Substitutions in a minibinder against an AIDA repeat-containing protein, candidate by candidate

The target is an AIDA repeat-containing protein from Escherichia coli, and the binder is a 76-residue minibinder.

Target sequence: MLLENGGALLVRNGHQATNTTINSGGRQRVFSGGSATSTIINSSGEQEVSSGGSVTDTIINSGGRQRVSSGGSAIKTTIADGGRLQVDAGGSASQV
Starting binder, the first parent: MGEGDWAMIIEQKKDKLIIKFIYGEDGNEYEIELPLSIKPSEFVKKYSKDMEKFLKKKFPEEVAKEILELFLSIFQ

A model of the two together, with the target as the first chain:
């Protein structure tokens, strides 16, 4: 699935997103029992994980951003050159 | 929570990781650089006590412990 140009995907209520690519202007938000696996975040793409959401195997390429807010969980995030990960208080992250 | 709590921002820039620690709504920031020539997990193991002392100087003690725990978990 491709997210770009202001496209946003809300992943919650036990729903799962797999193999998402987030390009410029795209956003993926994972919360409330949602999950995402194998997300690729490219320049100006964003993934946000909060309150009961979980993500696994995210790749943050140059200019991409992952944010893990309170109650969110991220496992196996890879930060490539120019990638950015932000973890707020109450967020949980572990990385390979 | 952006309610005046803290955040840790990790960016990779070529041969180093830049780690910023933000506390409060006014953008109180502290930044450290870790060379990628050293495994982040080895760096953390080696300097965890010194990192704890540094964080306690810059942040309230309870906040410093939370940040340290996240830092250790991230780079396990």
């Amino acid at each position: 699935m491709l997210l770009e140009n202001g496209g946003a995907l809300l992943v919650r209520n036990g729903h799962q997103a797999t193999n998402t690519t987030i390009n410029s202007g795209g956003r993926q938000r994972v919360f409330s029992g949602g999950s995402a696996t194998s997300t690729i975040i490219n320049s100006s793409g964003e993934q946000e994980v909060s309150s009961g959401g979980s993500v696994t195997d995210t790749i943050i390429n140059s200019g991409g951003r992952q944010r893990v807010s309170s109650g969110g969980s991220a496992i196996k995030t890879t930060i490539a050159d120019g990638g950015r990960l932000q973890v707020d208080a109450g967020g949980s992250a572990s990385q390979v | 929570m952006g309610e005046g709590d803290w955040a840790m921002i990790i960016e990779q820039k070529k041969d180093k990781l830049i780690i910023k620690f933000i506390y409060g709504e006014d953008g109180n920031e502290y930044e450290i650089e870790l060379p990628l020539s050293i495994k982040p997990s080895e760096f953390v193991k080696k300097y965890s006590k010194d990192m704890e002392k540094f964080l306690k100087k810059k942040f309230p003690e309870e906040v410093a412990k939370e940040i340290l725990e996240l830092f250790l978990s991230i780079f396990q």

The structures and the verdicts on binding below are all computed predictions of interface quality; no experiment stands behind them.

1. This candidate carries two substitutions in the binder's first strand, alanine 7 to arginine and lysine 13 to methionine. With both in place, the interface with the target is plausibly as stable as before, so the parent is kept. Ala7 rests against the target's Gln86 and Asp88; Arg7 has only loose contact with those two and Val87. Residue 13 lies at the edge, lightly touching the target's Asp81 before and after. Arg7 could be attracted to Asp88 by charge, but no salt bridge appears, which may be why nothing is gained.

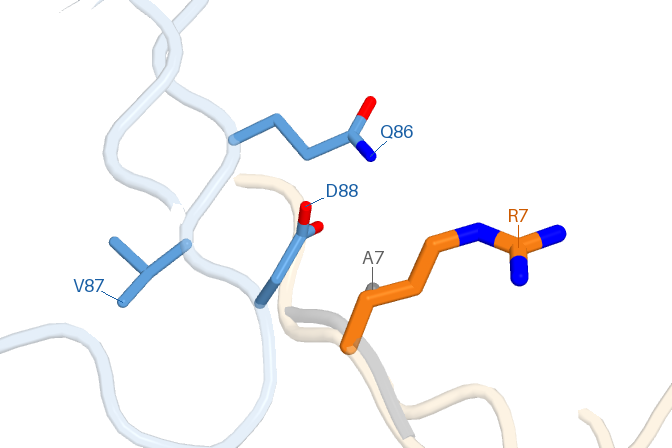
Alanine 7 to arginine in close-up, with the old side chain gray, the new one orange and the target's Gln86, Val87 and Asp88 blue. Here and below, any dashes link polar atoms that lie close in one sampled model; the text counts only contacts that most of the models share.

2. Here glutamate 11 becomes glutamine in strand 1 and leucine 70 becomes phenylalanine in helix 2. Against the target, the doubly substituted form is predicted to perform worse than the parent, and it is dropped. Glu11 forms a salt bridge with the target's Arg84; Gln11 still lies against Arg84 but has no charge to pair with it. Phe70 keeps Leu70's contact with the target's Val87 and adds Gly91, while the binder's Ser73 loses its hydrogen bond to the backbone of the target's Ala93. The lost charge pairing is a plausible cause, though the two substitutions can't be separated.

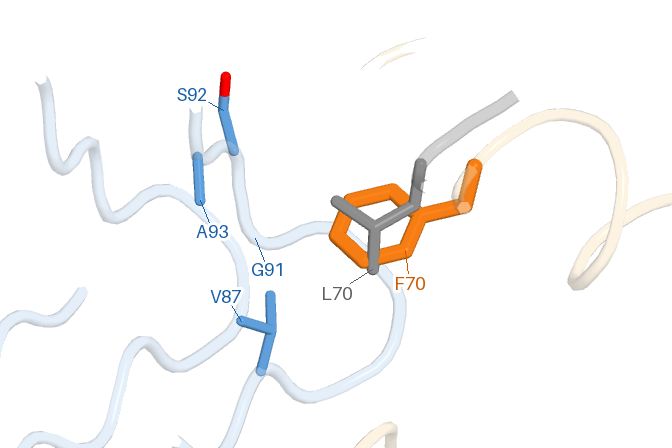
Leucine 70 to phenylalanine in close-up, with the target's Val87, Gly91, Ser92 and Ala93.

3. Both substitutions are in strand 1 this time: methionine 8 to glutamine and glutamate 11 to lysine. If they are made together, binding to the target is likely to be much poorer, and the parent stays. In the parent, Met8 pairs backbone to backbone with the target's Val87, and Glu11 holds its salt bridge with Arg84. For the new pair, the model does not settle on a reliable placement, so there are no new contacts to read. One likely factor is that Lys11 would bring a positive charge towards the positively charged Arg84.

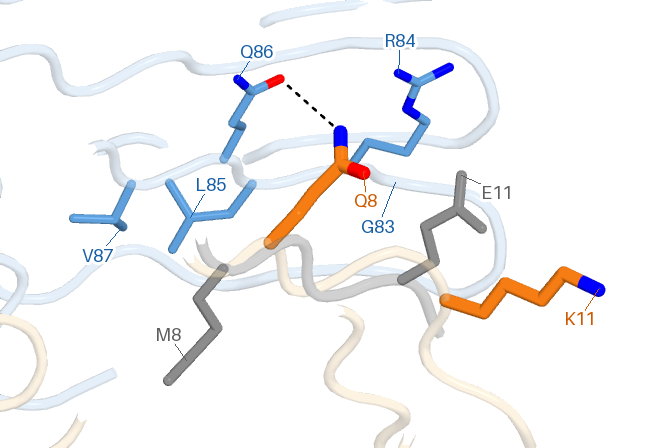
Methionine 8 to glutamine and glutamate 11 to lysine in close-up, with the target's Gly83, Arg84, Leu85, Gln86 and Val87.

4. A single substitution in helix 2, serine 73 to lysine. Its predicted effect on binding is positive, and it becomes the new parent. Ser73 makes a side-chain hydrogen bond to the backbone of the target's Ala93. Lys73 gives that up, hydrogen-bonds to the target's Ser92 instead and lies along Ser94. Nearby, the binder's Phe75 now rests on the target's Val96. The longer side chain probably helps by reaching more of this polar, serine-containing edge.

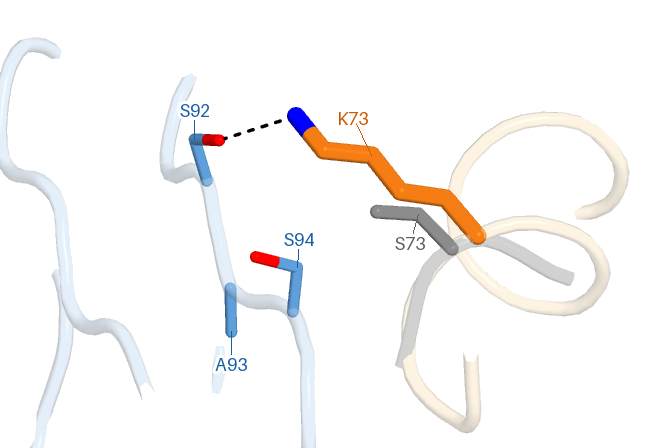
Serine 73 to lysine in close-up, with the target's Ser92, Ala93 and Ser94.

5. Back in strand 1, alanine 7 to glycine is combined with glutamate 11 to asparagine. Modeling suggests that the binder loses affinity for the target with these two, so they are not carried forward. In the current parent, Glu11 has only a light contact with the target's Gly83, and Asn11 improves on that with a hydrogen bond to Gly83's backbone. Gly7, however, loses Ala7's contact with the target's Gln86, and Phe75 comes away from Val96, while Gln12 gains contact with Ile79. Glycine has no side chain to offer, which may outweigh the new hydrogen bond.

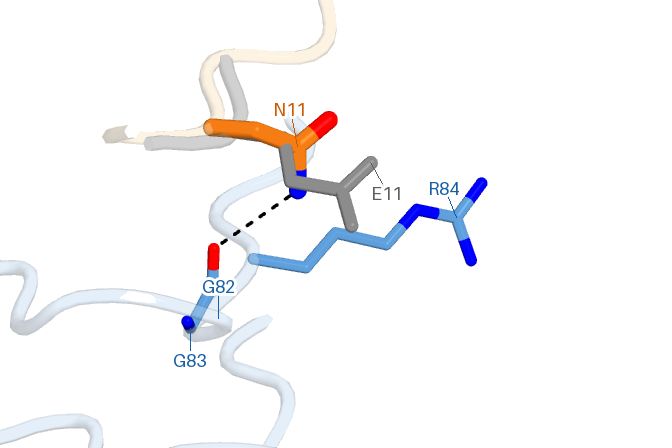
Glutamate 11 to asparagine in close-up, with the target's Gly82, Gly83 and Arg84.

6. Lysine 73 to alanine, alone, in helix 2. After this substitution the interface with the target is plausibly less stable, and the parent keeps its lysine. Lys73's hydrogen bond to the target's Ser92 and its contact with Ser94 both go; Ala73 only grazes Ala93, Ser94 and Gln95. Phe75 also loses Val96, although Gln12 picks up Ile79. Alanine is short and nonpolar, so it can't replace the hydrogen bond, which likely accounts for the drop.

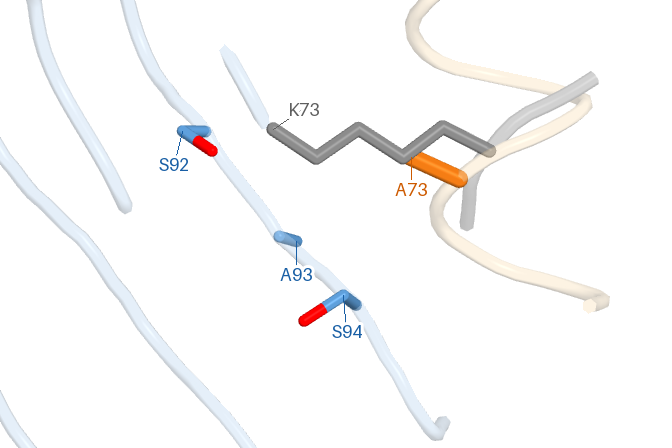
Lysine 73 to alanine in close-up, with the target's Ser92, Ala93 and Ser94.

7. This candidate pairs glutamine 12 to arginine, in strand 1, with methionine 51 to isoleucine, in helix 1. Against the target, the new form is predicted to perform better than the parent, and it takes over as parent. Gln12 touches the target's Ala80 and Asp81 and pairs through its backbone with Gly82 and Gly83. Arg12 keeps all of that, adds Ile79, and its side chain hydrogen-bonds to Ile79's backbone. Residue 51 has no steady contact with the target in either form. Arg12's added reach and hydrogen bonding is the likelier explanation, but a contribution from Ile51 isn't ruled out.

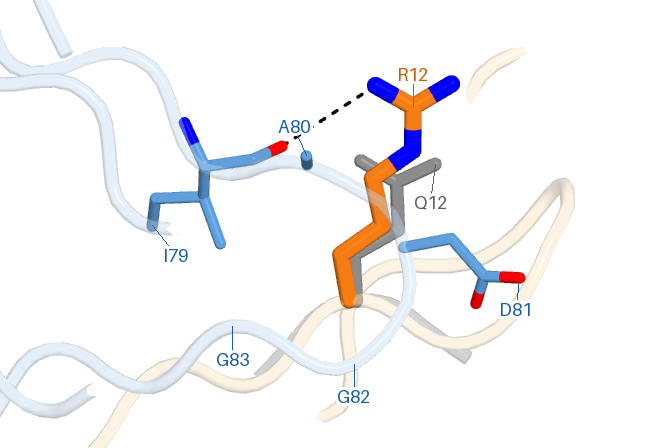
Glutamine 12 to arginine in close-up, with the target's Ile79, Ala80, Asp81, Gly82 and Gly83.

8. Two neighbors at the end of the binder change together: isoleucine 74 to phenylalanine, in helix 2, and phenylalanine 75 to tryptophan, in the loop after it. If both are made, binding to the target is likely to be much poorer, and the parent stays. Phe74 keeps Ile74's contacts with the target's Ala93 and Val96 and its backbone pairing with Gln95 and Val96, and even adds Leu85 and Val87. Trp75 has only a faint contact with Val96, where Phe75 sits firmly. Crowding from two larger side chains is possible, but the contacts don't account for so large a drop.

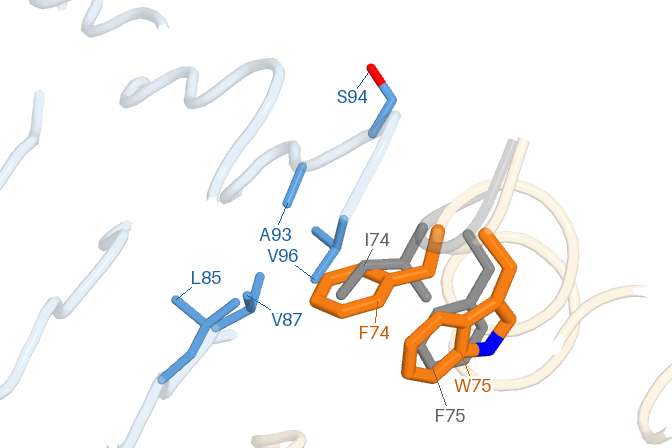
Isoleucine 74 to phenylalanine and phenylalanine 75 to tryptophan in close-up, with the target's Leu85, Val87, Ala93, Ser94 and Val96.

9. In the same end loop, phenylalanine 75 to leucine comes with glutamine 76 to arginine. The predicted effect on binding is strongly negative, so neither is kept. Leu75 has no steady contact with the target, whereas Phe75 rests on Val96. Residue 76 brushes the target's Gln95 in both forms, and Ile10 gains contact with Leu85. The smaller, non-aromatic leucine seems unable to cover Val96, a reasonable explanation as long as Arg76's share remains open.

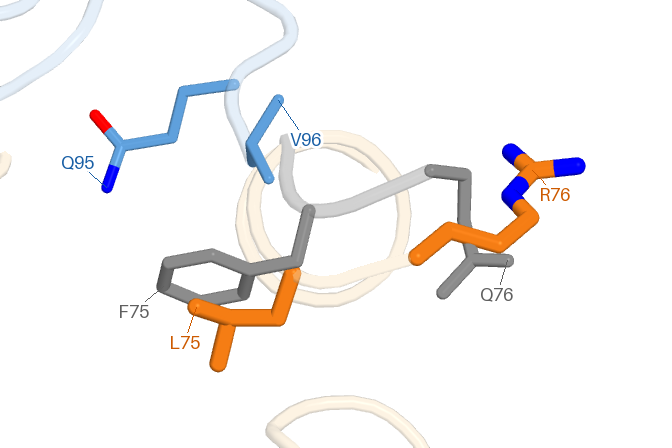
Phenylalanine 75 to leucine and glutamine 76 to arginine in close-up, with the target's Gln95 and Val96.

10. Isoleucine 10 to glutamine, in strand 1, is tried with leucine 70 to phenylalanine, in helix 2. Modeling suggests that the binder loses much of its affinity for the target, and the parent is retained. Gln10 looks well placed by itself: it contacts the target's Ile79 and Leu85, keeps the backbone pairing with Leu85 and hydrogen-bonds to Gln95. Phe70 still meets Val87. But Ile74 loses its backbone bonds to Gln95 and Val96 and its contact with Val96. Putting a polar side chain among greasy ones may be part of the cost.

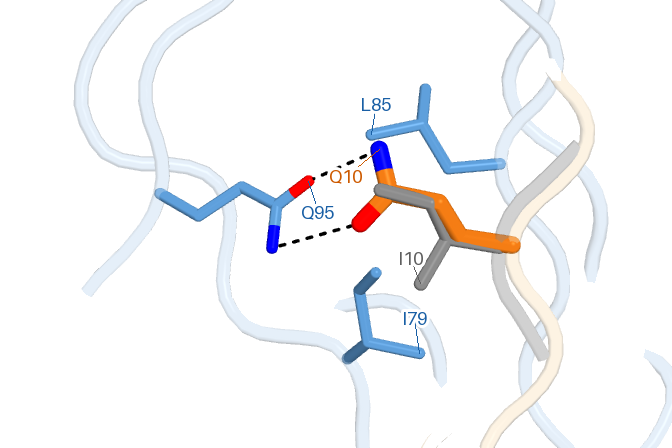
Isoleucine 10 to glutamine in close-up, with the target's Ile79, Leu85 and Gln95.

11. Alanine 7 to methionine, in strand 1, is joined by lysine 73 to serine, in helix 2. The interface with the target is plausibly as stable as before, so the parent is unchanged. Met7 rests on the target's Gln86 just as Ala7 does. In this parent, Lys73 is only loosely in touch with Ala93, Ser94 and Gln95, and Ser73 is much the same. With little contact lost at either position, a neutral result is unsurprising, though one substitution could be masking the other.

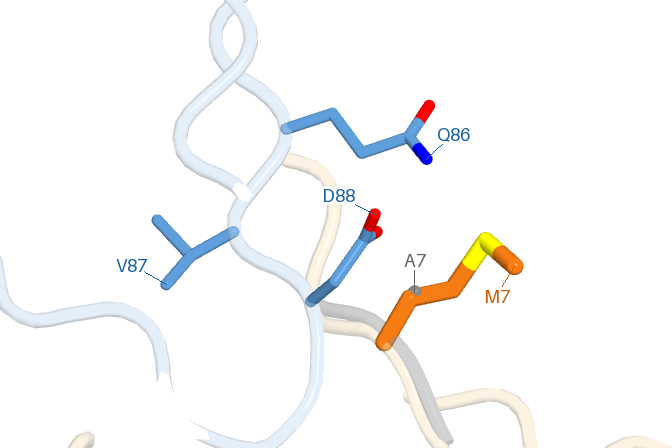
Alanine 7 to methionine in close-up, with the target's Gln86, Val87 and Asp88.

12. Glutamate 11 to methionine, in strand 1, is combined with isoleucine 74 to glutamate, in helix 2. Against the target, this form is predicted to perform far worse than the parent, which stays. Met11 lies against the target's Arg84, where Glu11 has only a light touch on Gly83 and Arg84. Glu74 keeps contact with Ala93 but loses Val96 and the backbone bonds to Gln95 and Val96. A charged side chain suits these nonpolar neighbors poorly, a likely reason for the loss, though Met11 may share in it.

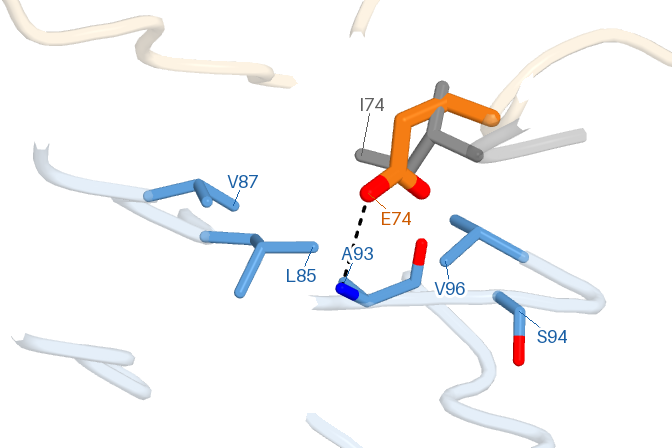
Isoleucine 74 to glutamate in close-up, with the target's Leu85, Val87, Ala93, Ser94 and Val96.

13. Alanine 7 to isoleucine, in strand 1, goes with glutamine 76 to methionine, in the end loop. If these are made, binding to the target is likely to be poorer, and the parent is kept. Ile7 still rests on the target's Gln86, Met76 still brushes Gln95, and Ile10 even gains Leu85. The contacts offer no explanation for the decline.

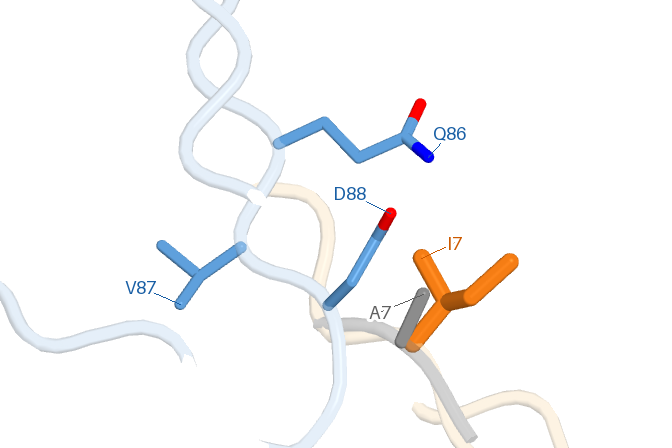
Alanine 7 to isoleucine in close-up, with the target's Gln86, Val87 and Asp88.

14. Arginine 12 to methionine, in strand 1, meets phenylalanine 75 to leucine, in the end loop. The predicted effect on binding is strongly negative, and both are dropped. Met12 keeps its contacts with the target's Ile79, Ala80 and Asp81 and the backbone pairing with Gly82 and Gly83, but not the side-chain hydrogen bond to Ile79's backbone, which methionine is unsuited to make. Leu75 again has no steady contact with the target, so Val96 loses its aromatic partner. Either loss could matter, and this pair can't rank them.

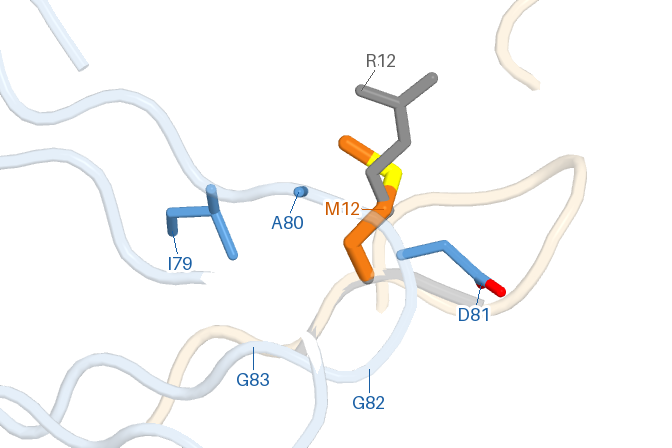
Arginine 12 to methionine in close-up, with the target's Ile79, Ala80, Asp81, Gly82 and Gly83.

15. Methionine 8 to isoleucine, alone, in strand 1. Modeling suggests that the binder retains its affinity for the target, and the parent stays as it is. The one contact here, backbone pairing with the target's Val87, is the same for both residues. Swapping one nonpolar side chain for another leaves it undisturbed, which fits the neutral result.

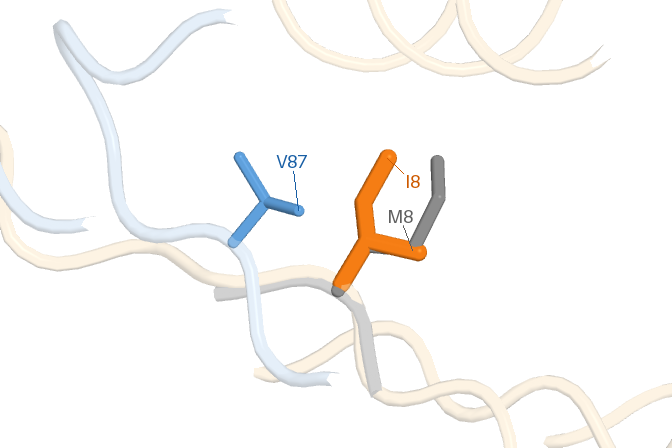
Methionine 8 to isoleucine in close-up, with the target's Val87.

16. Aspartate 26 to glutamate, in a loop, is paired with isoleucine 67 to methionine, in helix 2. The interface with the target is plausibly more stable with both, and this candidate becomes the new parent. Neither position has steady contact with the target, before or after. Any benefit would have to be indirect, perhaps through the binder's own fold, but the contacts neither show how nor say which substitution matters.

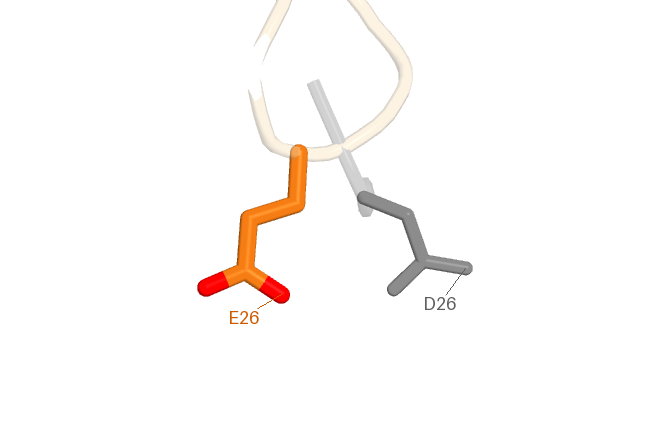
Aspartate 26 to glutamate in close-up, with no target residue close enough to be drawn.

17. Alanine 7 to lysine and methionine 8 to isoleucine, side by side in strand 1. Against the target, this form is predicted to perform on a par with the parent, which is kept. Lys7 rests on the target's Gln86 as Ala7 does, and Ile8 keeps the backbone pairing with Val87. A long, charged side chain is apparently tolerated at position 7, probably because the contact with polar Gln86 survives.

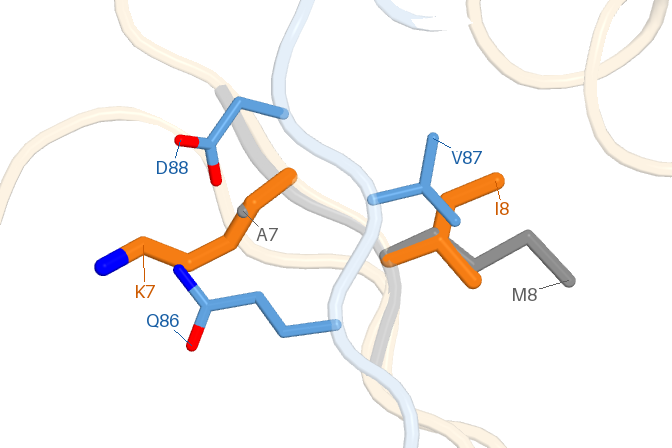
Alanine 7 to lysine and methionine 8 to isoleucine in close-up, with the target's Gln86, Val87 and Asp88.

18. Arginine 12 to glutamine, in strand 1, is tried with tyrosine 30 to valine, in strand 3. If both are made, binding to the target is likely to be poorer, and the parent remains. Gln12 keeps Ala80, Asp81 and the backbone pairing with Gly82 and Gly83, but loses contact with the target's Ile79 and the hydrogen bond to its backbone. Residue 30 has no steady contact with the target in either form. Glutamine's shorter reach is a plausible cause, with Val30's part unknown.

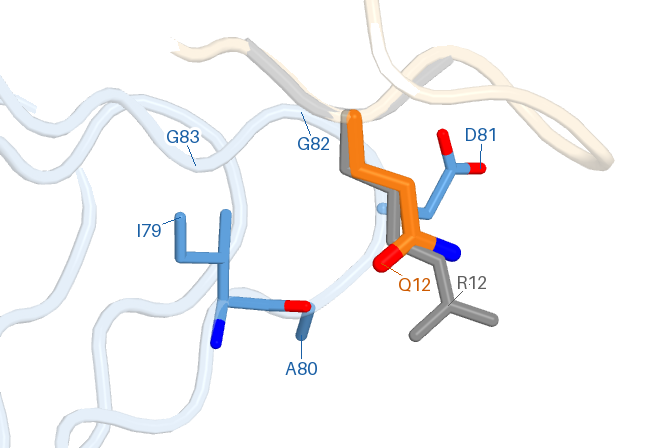
Arginine 12 to glutamine in close-up, with the target's Ile79, Ala80, Asp81, Gly82 and Gly83.

The best design overall is the parent from candidate 16. It carries lysine 73, arginine 12, isoleucine 51, glutamate 26 and methionine 67, and is predicted to bind far better than the starting binder.

Final binder: MGEGDWAMIIERKKDKLIIKFIYGEEGNEYEIELPLSIKPSEFVKKYSKDIEKFLKKKFPEEVAKEMLELFLKIFQ

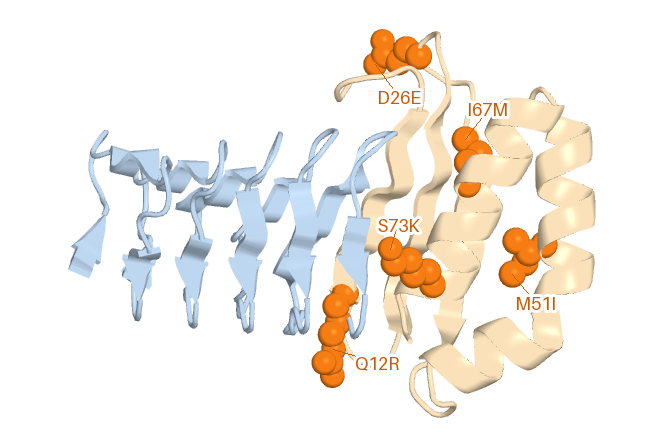
The whole final complex, with the target pale blue, the binder pale orange and the side chains that differ from the start shown as orange spheres.

What this target wants from a binder, as far as the predictions go, is a first strand that pairs with its exposed strand and a second helix that closes over Ala93 to Val96. In the strand, position 12 favors arginine, which can hydrogen-bond to Ile79's backbone; glutamine and methionine there both came in weaker pairs. Position 8 accepts methionine or isoleucine, while glutamine appeared only in a failing pair. Position 10 is best left as isoleucine, and position 11 as glutamate, since every replacement tried there belonged to a losing pair. Position 7 is forgiving: arginine, lysine and methionine are tolerated, while glycine and isoleucine came in weaker pairs.

On the helix side, leucine at 70 and isoleucine at 74 are the safer choices, and position 75 favors phenylalanine against Val96. Leucine and tryptophan at 75 appeared only in much weaker pairs. At 73, lysine beat serine and alanine when tested alone, though serine later matched it alongside methionine 7. Avoid a negative charge at 74 and, more tentatively, a positive one at 11, near Arg84. Finally, positions far from the target deserve attention too: the gain with glutamate 26 and methionine 67 came without any new contact.